# Editing a nanobody against a DUF2283 protein

The target is a small DUF2283 domain-containing protein from Pseudomonadota. The site is mostly a surface of β-strands and their connecting loops, mixing acidic side chains with hydrophobic patches.

Target sequence: MKTTYYPEDDILEIHLNDKPVAREVSYGWNLNVSYAADGGIREIVILEARESGLYPIATATERQAA

The binder is a 115-residue nanobody, starting from this sequence: QVQLQESGGGLVQAGGSLRLSCAVSGITFSDATMYWYRQAPGKQRELVAIIFELGNTMYADSAKGRFTISRDNTKNTVYLQMDNLKPEDTAVYYCNARENLDSYWGQGTQVTVSS

This is the structural model for those sequences.
């Protein structure tokens, strides 16, 4: 999985694999999800990612109790 | 060798229409997401429209309701239909192809909208 941010365009691309696209679904005006034939996500493209609060991506791992 | 060639630009009066074309060779066109951008003098390049591999589209606010992006995979060509043109649409229009993680640009076509 690779995540690419294009700062000039404010576009975030989340690329999971290179499989052919078999289906794609747009959510609203700024989010497109493409799927491979096996039903797995192939790529996610997000417009205005920083402006919408979706970039930068922060990750956290739930802490295990000591 | 990857080539993107825009055409269809020109001078048009406000309220008029133009259709831009971008012919693509050297990549698998059906696997590419196609973009139109524009750049007016002294301004940063801005996104106009996107068409995804299977035909879903997205538009910048400045283009919604007036511009239509389309593609013909049998001709390896992406189009931008521009209606109700305004002087502020004056710019060089570029097509851009993104195939997986690679990005390719055309040289641009000038659109000039007179009042």
């Amino acid at each position: 999985m690779k995540t690419t941010y294009y700062p000039e365009d404010d576009i975030l691309e989340i690329h999971l694999n290179d499989k052919p696209v078999a289906r794609e679904v747009s959510y609203g005006w700024n989010l497109n999800v493409s799927y491979a034939a096996d039903g797995g996500i192939r790529e996610i493209v997000i417009l205005e990612a920083r402006e919408s609060g979706l970039y930068p991506i922060a990750t956290a791992t739930e802490r295990q109790a000591a | 060798q990857v080539q993107l060639q825009e055409s269809g630009g020109g001078l048009v009066q406000a309220g008029g229409s133009l259709r831009l074309s971008c012919a693509v060779s050297g990549i698998t066109f059906s696997d590419a997401t196609m973009y139109w951008y524009r750049q007016a003098p002294g301004k940063q390049r801005e996104l106009v429209a996107i068409i995804f591999e299977l035909g879903n589209t997205m538009y910048a606010d400045s283009a919604k309701g007036r511009f239509t992006i389309s593609r013909d995979n049998t001709k390896n060509t992406v189009y931008l239909q521009m209606d109700n043109l305004k002087p502020e649409d004056t710019a060089v229009y570029y097509c851009n192809a993104r195939e997986n993680l690679d990005s390719y640009w055309g040289q641009g076509t000038q659109v000039t909208v007179s009042s």

Numbering is sequential along each chain, with no antibody scheme applied. At the outset, the binder's CDR2 loop lies along the target's V21 to E24 and reaches across to N32, V45 and L47. CDR3 and nearby framework residues face the target's N-terminal region, including the acidic E8, D9 and E13.

All structures and binding changes here are computed, not measured. Each variant makes one edit to the best design so far.

## 1. F52L in CDR2

How should the F52L variant rank against the starting design in predicted binding?

Result: About level, so the edit is not kept. The binder's F52 rests on the target's N32 and V45, while leucine reaches only N32. Other contacts shift both ways, with the binder's E53 gaining a salt bridge to the target's R42 and its Y37 losing a hydrogen bond to D9. A smaller hydrophobic side chain seems adequate here.

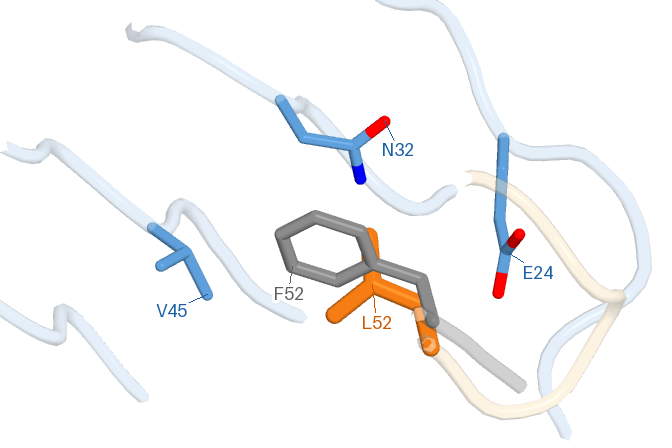
F52L near the target's E24, N32 and V45, with the old side chain gray, the new one orange and target residues blue. The close-ups each come from a single predicted structure, whose polar contacts are dashed; only those that persist from model to model count as bonds in the text.

## 2. L101Q in CDR3

How does L101Q stack up against the best design so far on modelled binding?

Result: Roughly level, and L101 stays. Glutamine keeps leucine's contacts with the target's K2 and H15 and adds a hydrogen bond to T4. That bond may simply repay the cost of taking a polar group out of water.

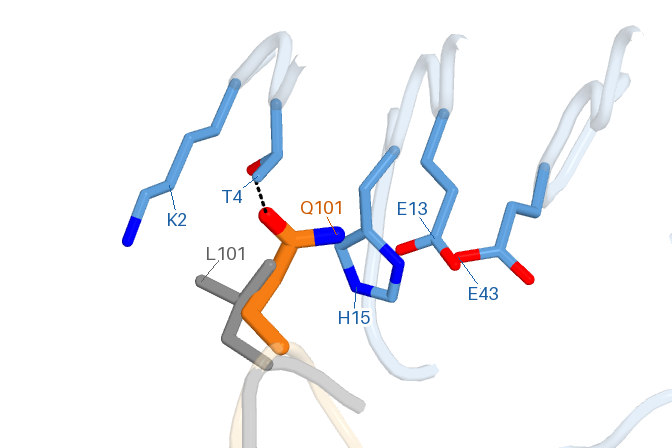
L101Q beside the target's K2, T4, E13, H15 and E43.

## 3. Y59W in CDR2

True or false: Y59W changes predicted binding very little.

Result: True, and the edit is set aside. Neither tyrosine nor tryptophan makes a lasting contact with the target, so the larger ring has nothing to work on.

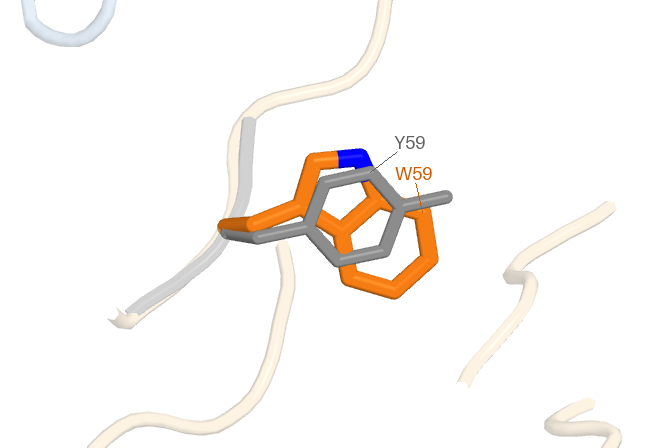
Y59W, with no target residue close enough to draw.

## 4. L101G in CDR3

What does L101G do to the expected affinity?

Result: It raises it, and the edit is carried forward. Removing the side chain gives up packing against the target's K2 and H15, and the binder's R98 loses its salt bridge to E13. In exchange, the backbone of G101 hydrogen bonds to the target's Y6, and that of the binder's N100 to K2. Glycine's flexibility probably lets the loop settle in a way that leucine and glutamine do not.

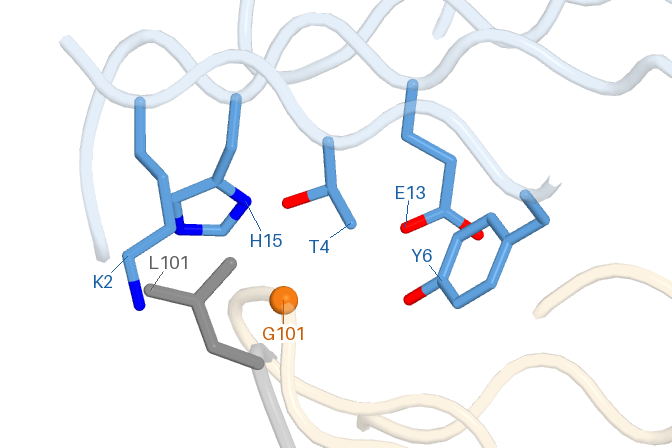
L101G among the target's K2, T4, Y6, E13 and H15.

## 5. L54F in CDR2

Where should L54F rank in predicted binding, relative to the best design so far?

Result: Below it, so L54 stays. Like leucine, phenylalanine lies against the target's V21, A22, R23 and E24 and makes a backbone hydrogen bond to E24. The binder's E53 even gains its own backbone bond to E24. The contacts don't explain the drop, though a flat ring may fit this stretch less well.

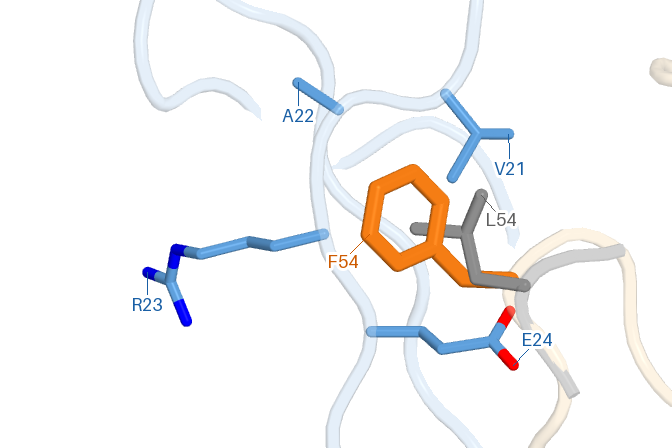
L54F against the target's V21, A22, R23 and E24.

## 6. L54W in CDR2

How does L54W compare with the best design so far on computed binding?

Result: It falls behind and is dropped. Tryptophan meets the same target residues as leucine and keeps the backbone bond to E24. As with phenylalanine, extra bulk reaches no new partner, which suggests that aromatic rings suit this spot poorly.

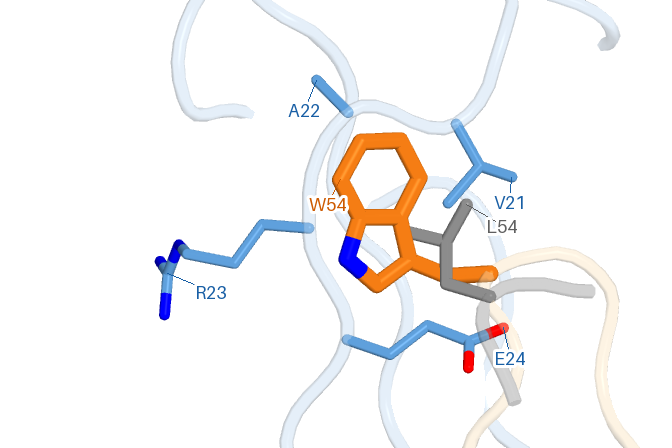
L54W alongside the target's V21 to E24.

## 7. F52N in CDR2

True or false: F52N makes little difference to modelled binding.

Result: False; it deteriorates sharply, and F52 stays. The variant cannot be placed on the target with confidence, so its contacts are unknown. Phenylalanine covers the target's N32 and V45, and leucine is an acceptable substitute, so a small polar amide probably lacks the hydrophobic surface needed here.

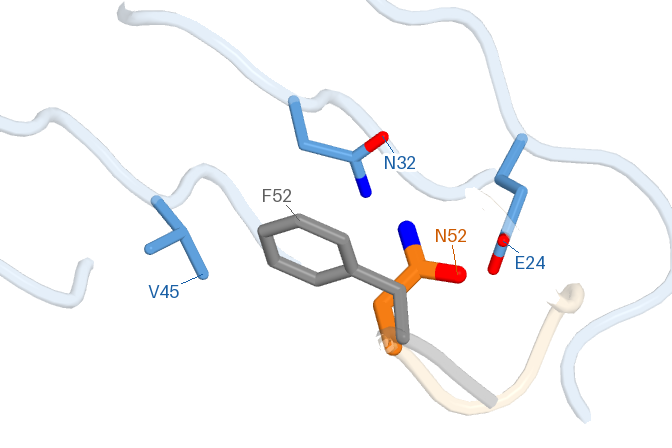
F52N laid onto the earlier design's pose, near the target's E24, N32 and V45.

## 8. L54I in CDR2

What is L54I predicted to do to affinity?

Result: Raise it, and the edit joins L101G in the best design so far. Isoleucine keeps leucine's contacts with the target's V21 to E24. The binder's E53 gains a backbone bond to E24 and no longer holds its negative charge close to that residue. The aromatic variants gain that bond too, so it cannot be the whole explanation. Isoleucine's β-branched shape favors an extended backbone, which may help CDR2 lie along the target's strand.

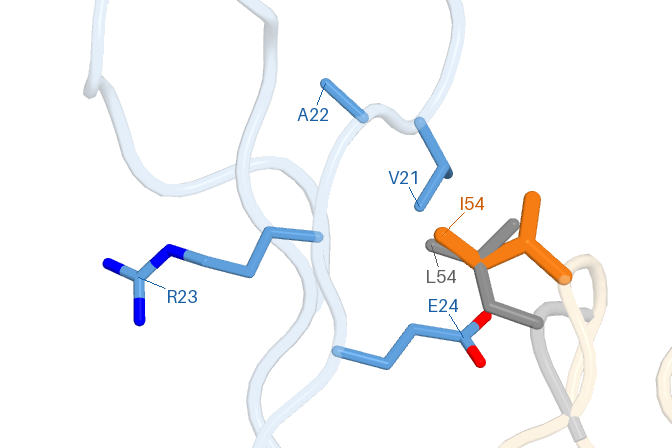
L54I next to the target's V21, A22, R23 and E24.

## 9. N56Q in CDR2

How should N56Q rank against the best design so far in expected binding?

Result: Level with it, so N56 remains. Asparagine hydrogen bonds to the target's S26 and N32. The longer glutamine keeps the S26 bond and packs against that residue, but lets go of N32. Both hold E24 through the backbone, and the trade looks even.

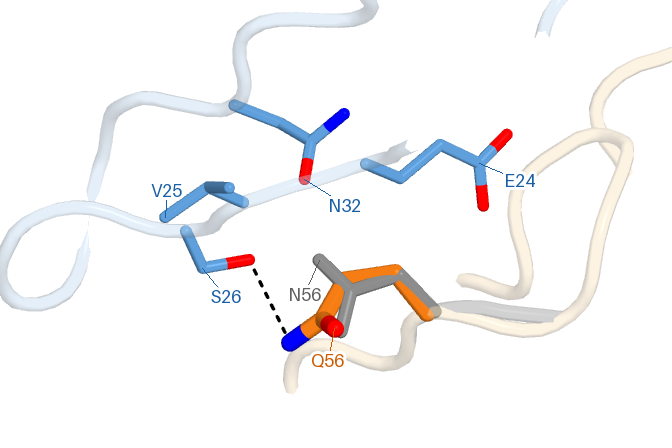
N56Q with the target's E24, V25, S26 and N32.

## 10. M58W in CDR2

How does M58W stack up against the best design so far on predicted binding?

Result: Behind it, and the edit is discarded. Methionine touches the target's N30, L31 and L47, whereas tryptophan keeps only L47. A salt bridge from the binder's D31 to the target's R42 appears, but the binder's E53 is again close to the like-charged E24. A flexible chain probably follows this surface better than a rigid ring.

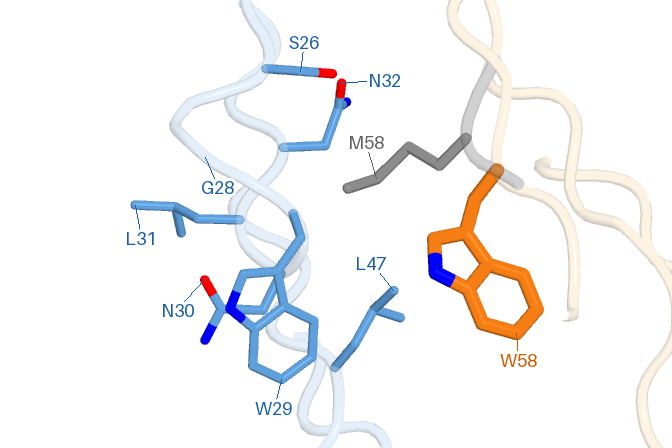
M58W near the target's S26, G28 to N32, and L47.

## 11. R98W in CDR3

True or false: R98W leaves computed binding nearly unchanged.

Result: False; it gets much worse, and the edit is not kept. Arginine leans on the target's Y6 and forms a salt bridge with D9. With tryptophan, no reliable bound arrangement emerges, so either lost charge or added bulk could be responsible.

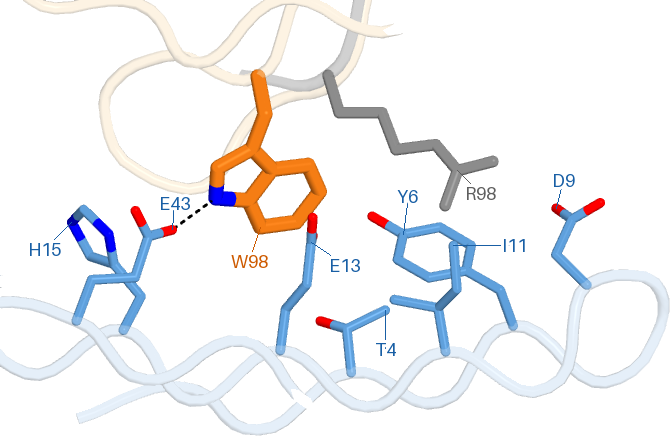
R98W amid the target's T4, Y6, D9, I11, E13, H15 and E43.

## 12. R98A in CDR3

What does R98A do to predicted affinity?

Result: It reduces it greatly, so R98 stays. Alanine loses both the Y6 packing and the D9 salt bridge, and only grazes the target's E13. The binder's R45 picks up a salt bridge to D9, but its Y37 loses a hydrogen bond there. Since a small side chain also fares badly, bulk alone is unlikely to explain the tryptophan result.

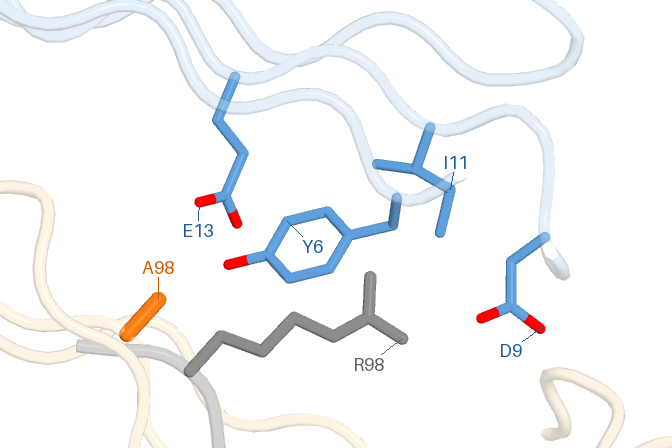
R98A facing the target's Y6, D9, I11 and E13.

## 13. E53I in CDR2

Where should E53I rank against the best design so far in modelled binding?

Result: About level, and E53 is retained. Glutamate forms a salt bridge with the target's R42 but also sits near the like-charged E43. Isoleucine sheds both interactions, touches V21 and keeps the backbone bond to E24. The gains and losses appear to cancel.

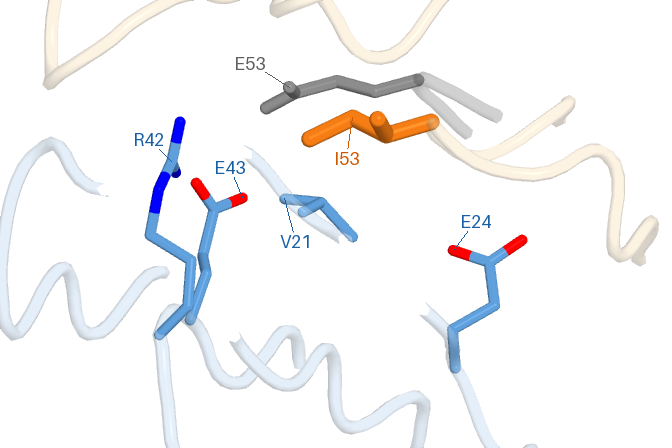
E53I beside the target's V21, E24, R42 and E43.

## 14. R98K in CDR3

How does R98K compare with the best design so far on expected binding?

Result: Far ahead, and the edit is carried forward. Lysine preserves the salt bridge to the target's D9 and the packing on Y6, and also reaches I11. Elsewhere, the binder's W105 gains a hydrogen bond to E8 and its M58 touches S26, while its N100 loses the backbone bond to K2. Lysine's slimmer tip may let its hydrocarbon chain fit against Y6 and I11 while still delivering a positive charge.

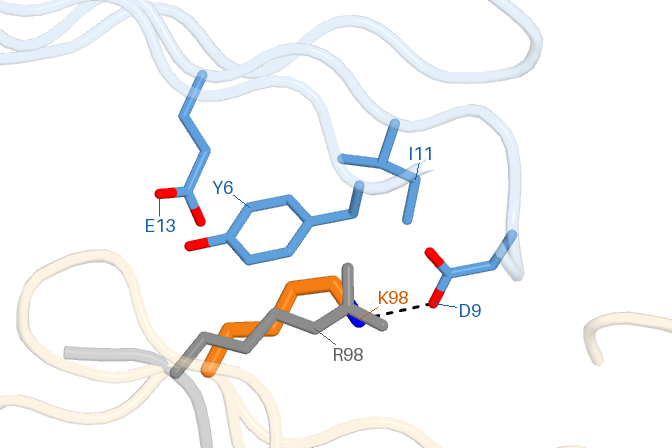
R98K with the target's Y6, D9, I11 and E13.

## 15. K98M in CDR3

True or false: K98M has little effect on predicted binding.

Result: False; it deteriorates steeply, and K98 stays. The model finds no trustworthy placement for this variant. Methionine resembles lysine in length and flexibility but cannot form a salt bridge with the target's D9. Together with tryptophan and alanine, this points to positive charge as the key requirement.

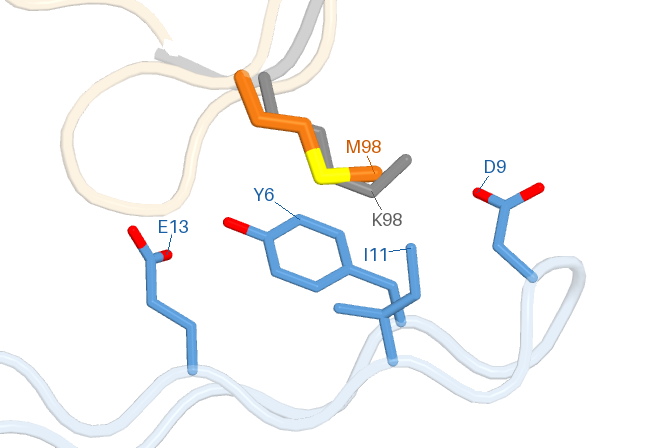
K98M near the target's Y6, D9, I11 and E13.

## 16. Y35F in CDR1

What does Y35F do to computed affinity?

Result: It leaves it about the same, so Y35 stays. This tyrosine hydrogen bonds to the target's E13 in the starting design, but in the best design so far it only rests against I11. Phenylalanine does likewise, so the hydroxyl seems dispensable.

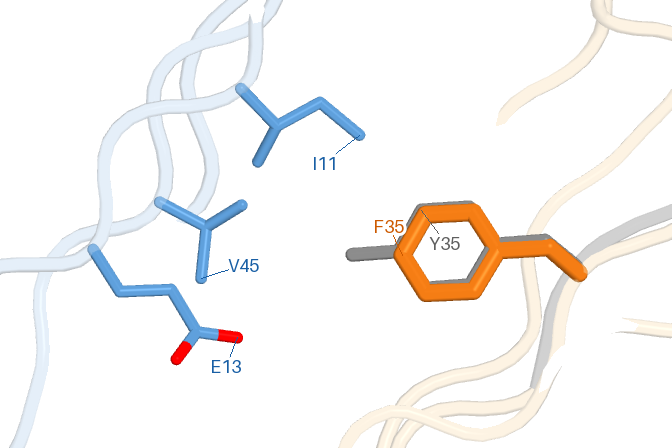
Y35F by the target's I11, E13 and V45.

## The final design

The best design overall combines L101G, L54I and R98K. It is predicted to bind far better than the starting nanobody, with a confidently modelled interface.

Final sequence: QVQLQESGGGLVQAGGSLRLSCAVSGITFSDATMYWYRQAPGKQRELVAIIFEIGNTMYADSAKGRFTISRDNTKNTVYLQMDNLKPEDTAVYYCNAKENGDSYWGQGTQVTVSS

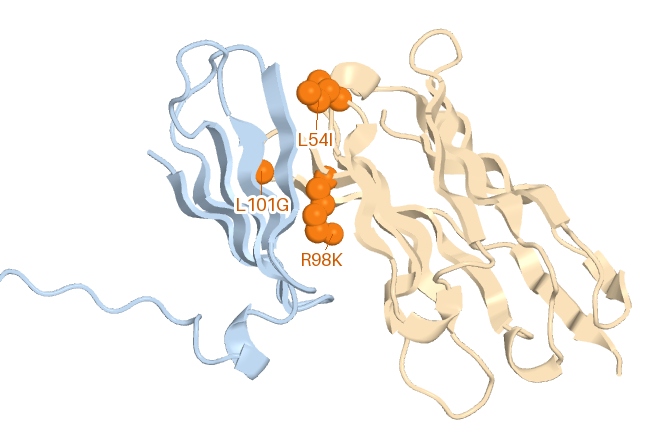
The whole final complex, with the target pale blue, the binder pale orange and the side chains that differ from the start as orange spheres.

## What this target wants from a binder

In CDR3, the predictions favor a positive charge at binder position 98, ideally lysine, paired with the target's D9 and lying against Y6 and I11. The binder's Y37 and W105 add hydrogen bonds to D9 and E8. Glycine is preferred at 101, probably for its backbone freedom.

In CDR2, they favor backbone hydrogen bonds from binder positions 53 to 56 to the target's E24, with isoleucine at 54. Position 52 calls for a hydrophobic side chain such as phenylalanine or leucine, and flexible methionine suits 58. Positions 35, 53, 56 and 59 tolerate the substitutions tried.

The choices to avoid, by these predictions, are an uncharged residue at 98, asparagine at 52, aromatic rings at 54 and tryptophan at 58.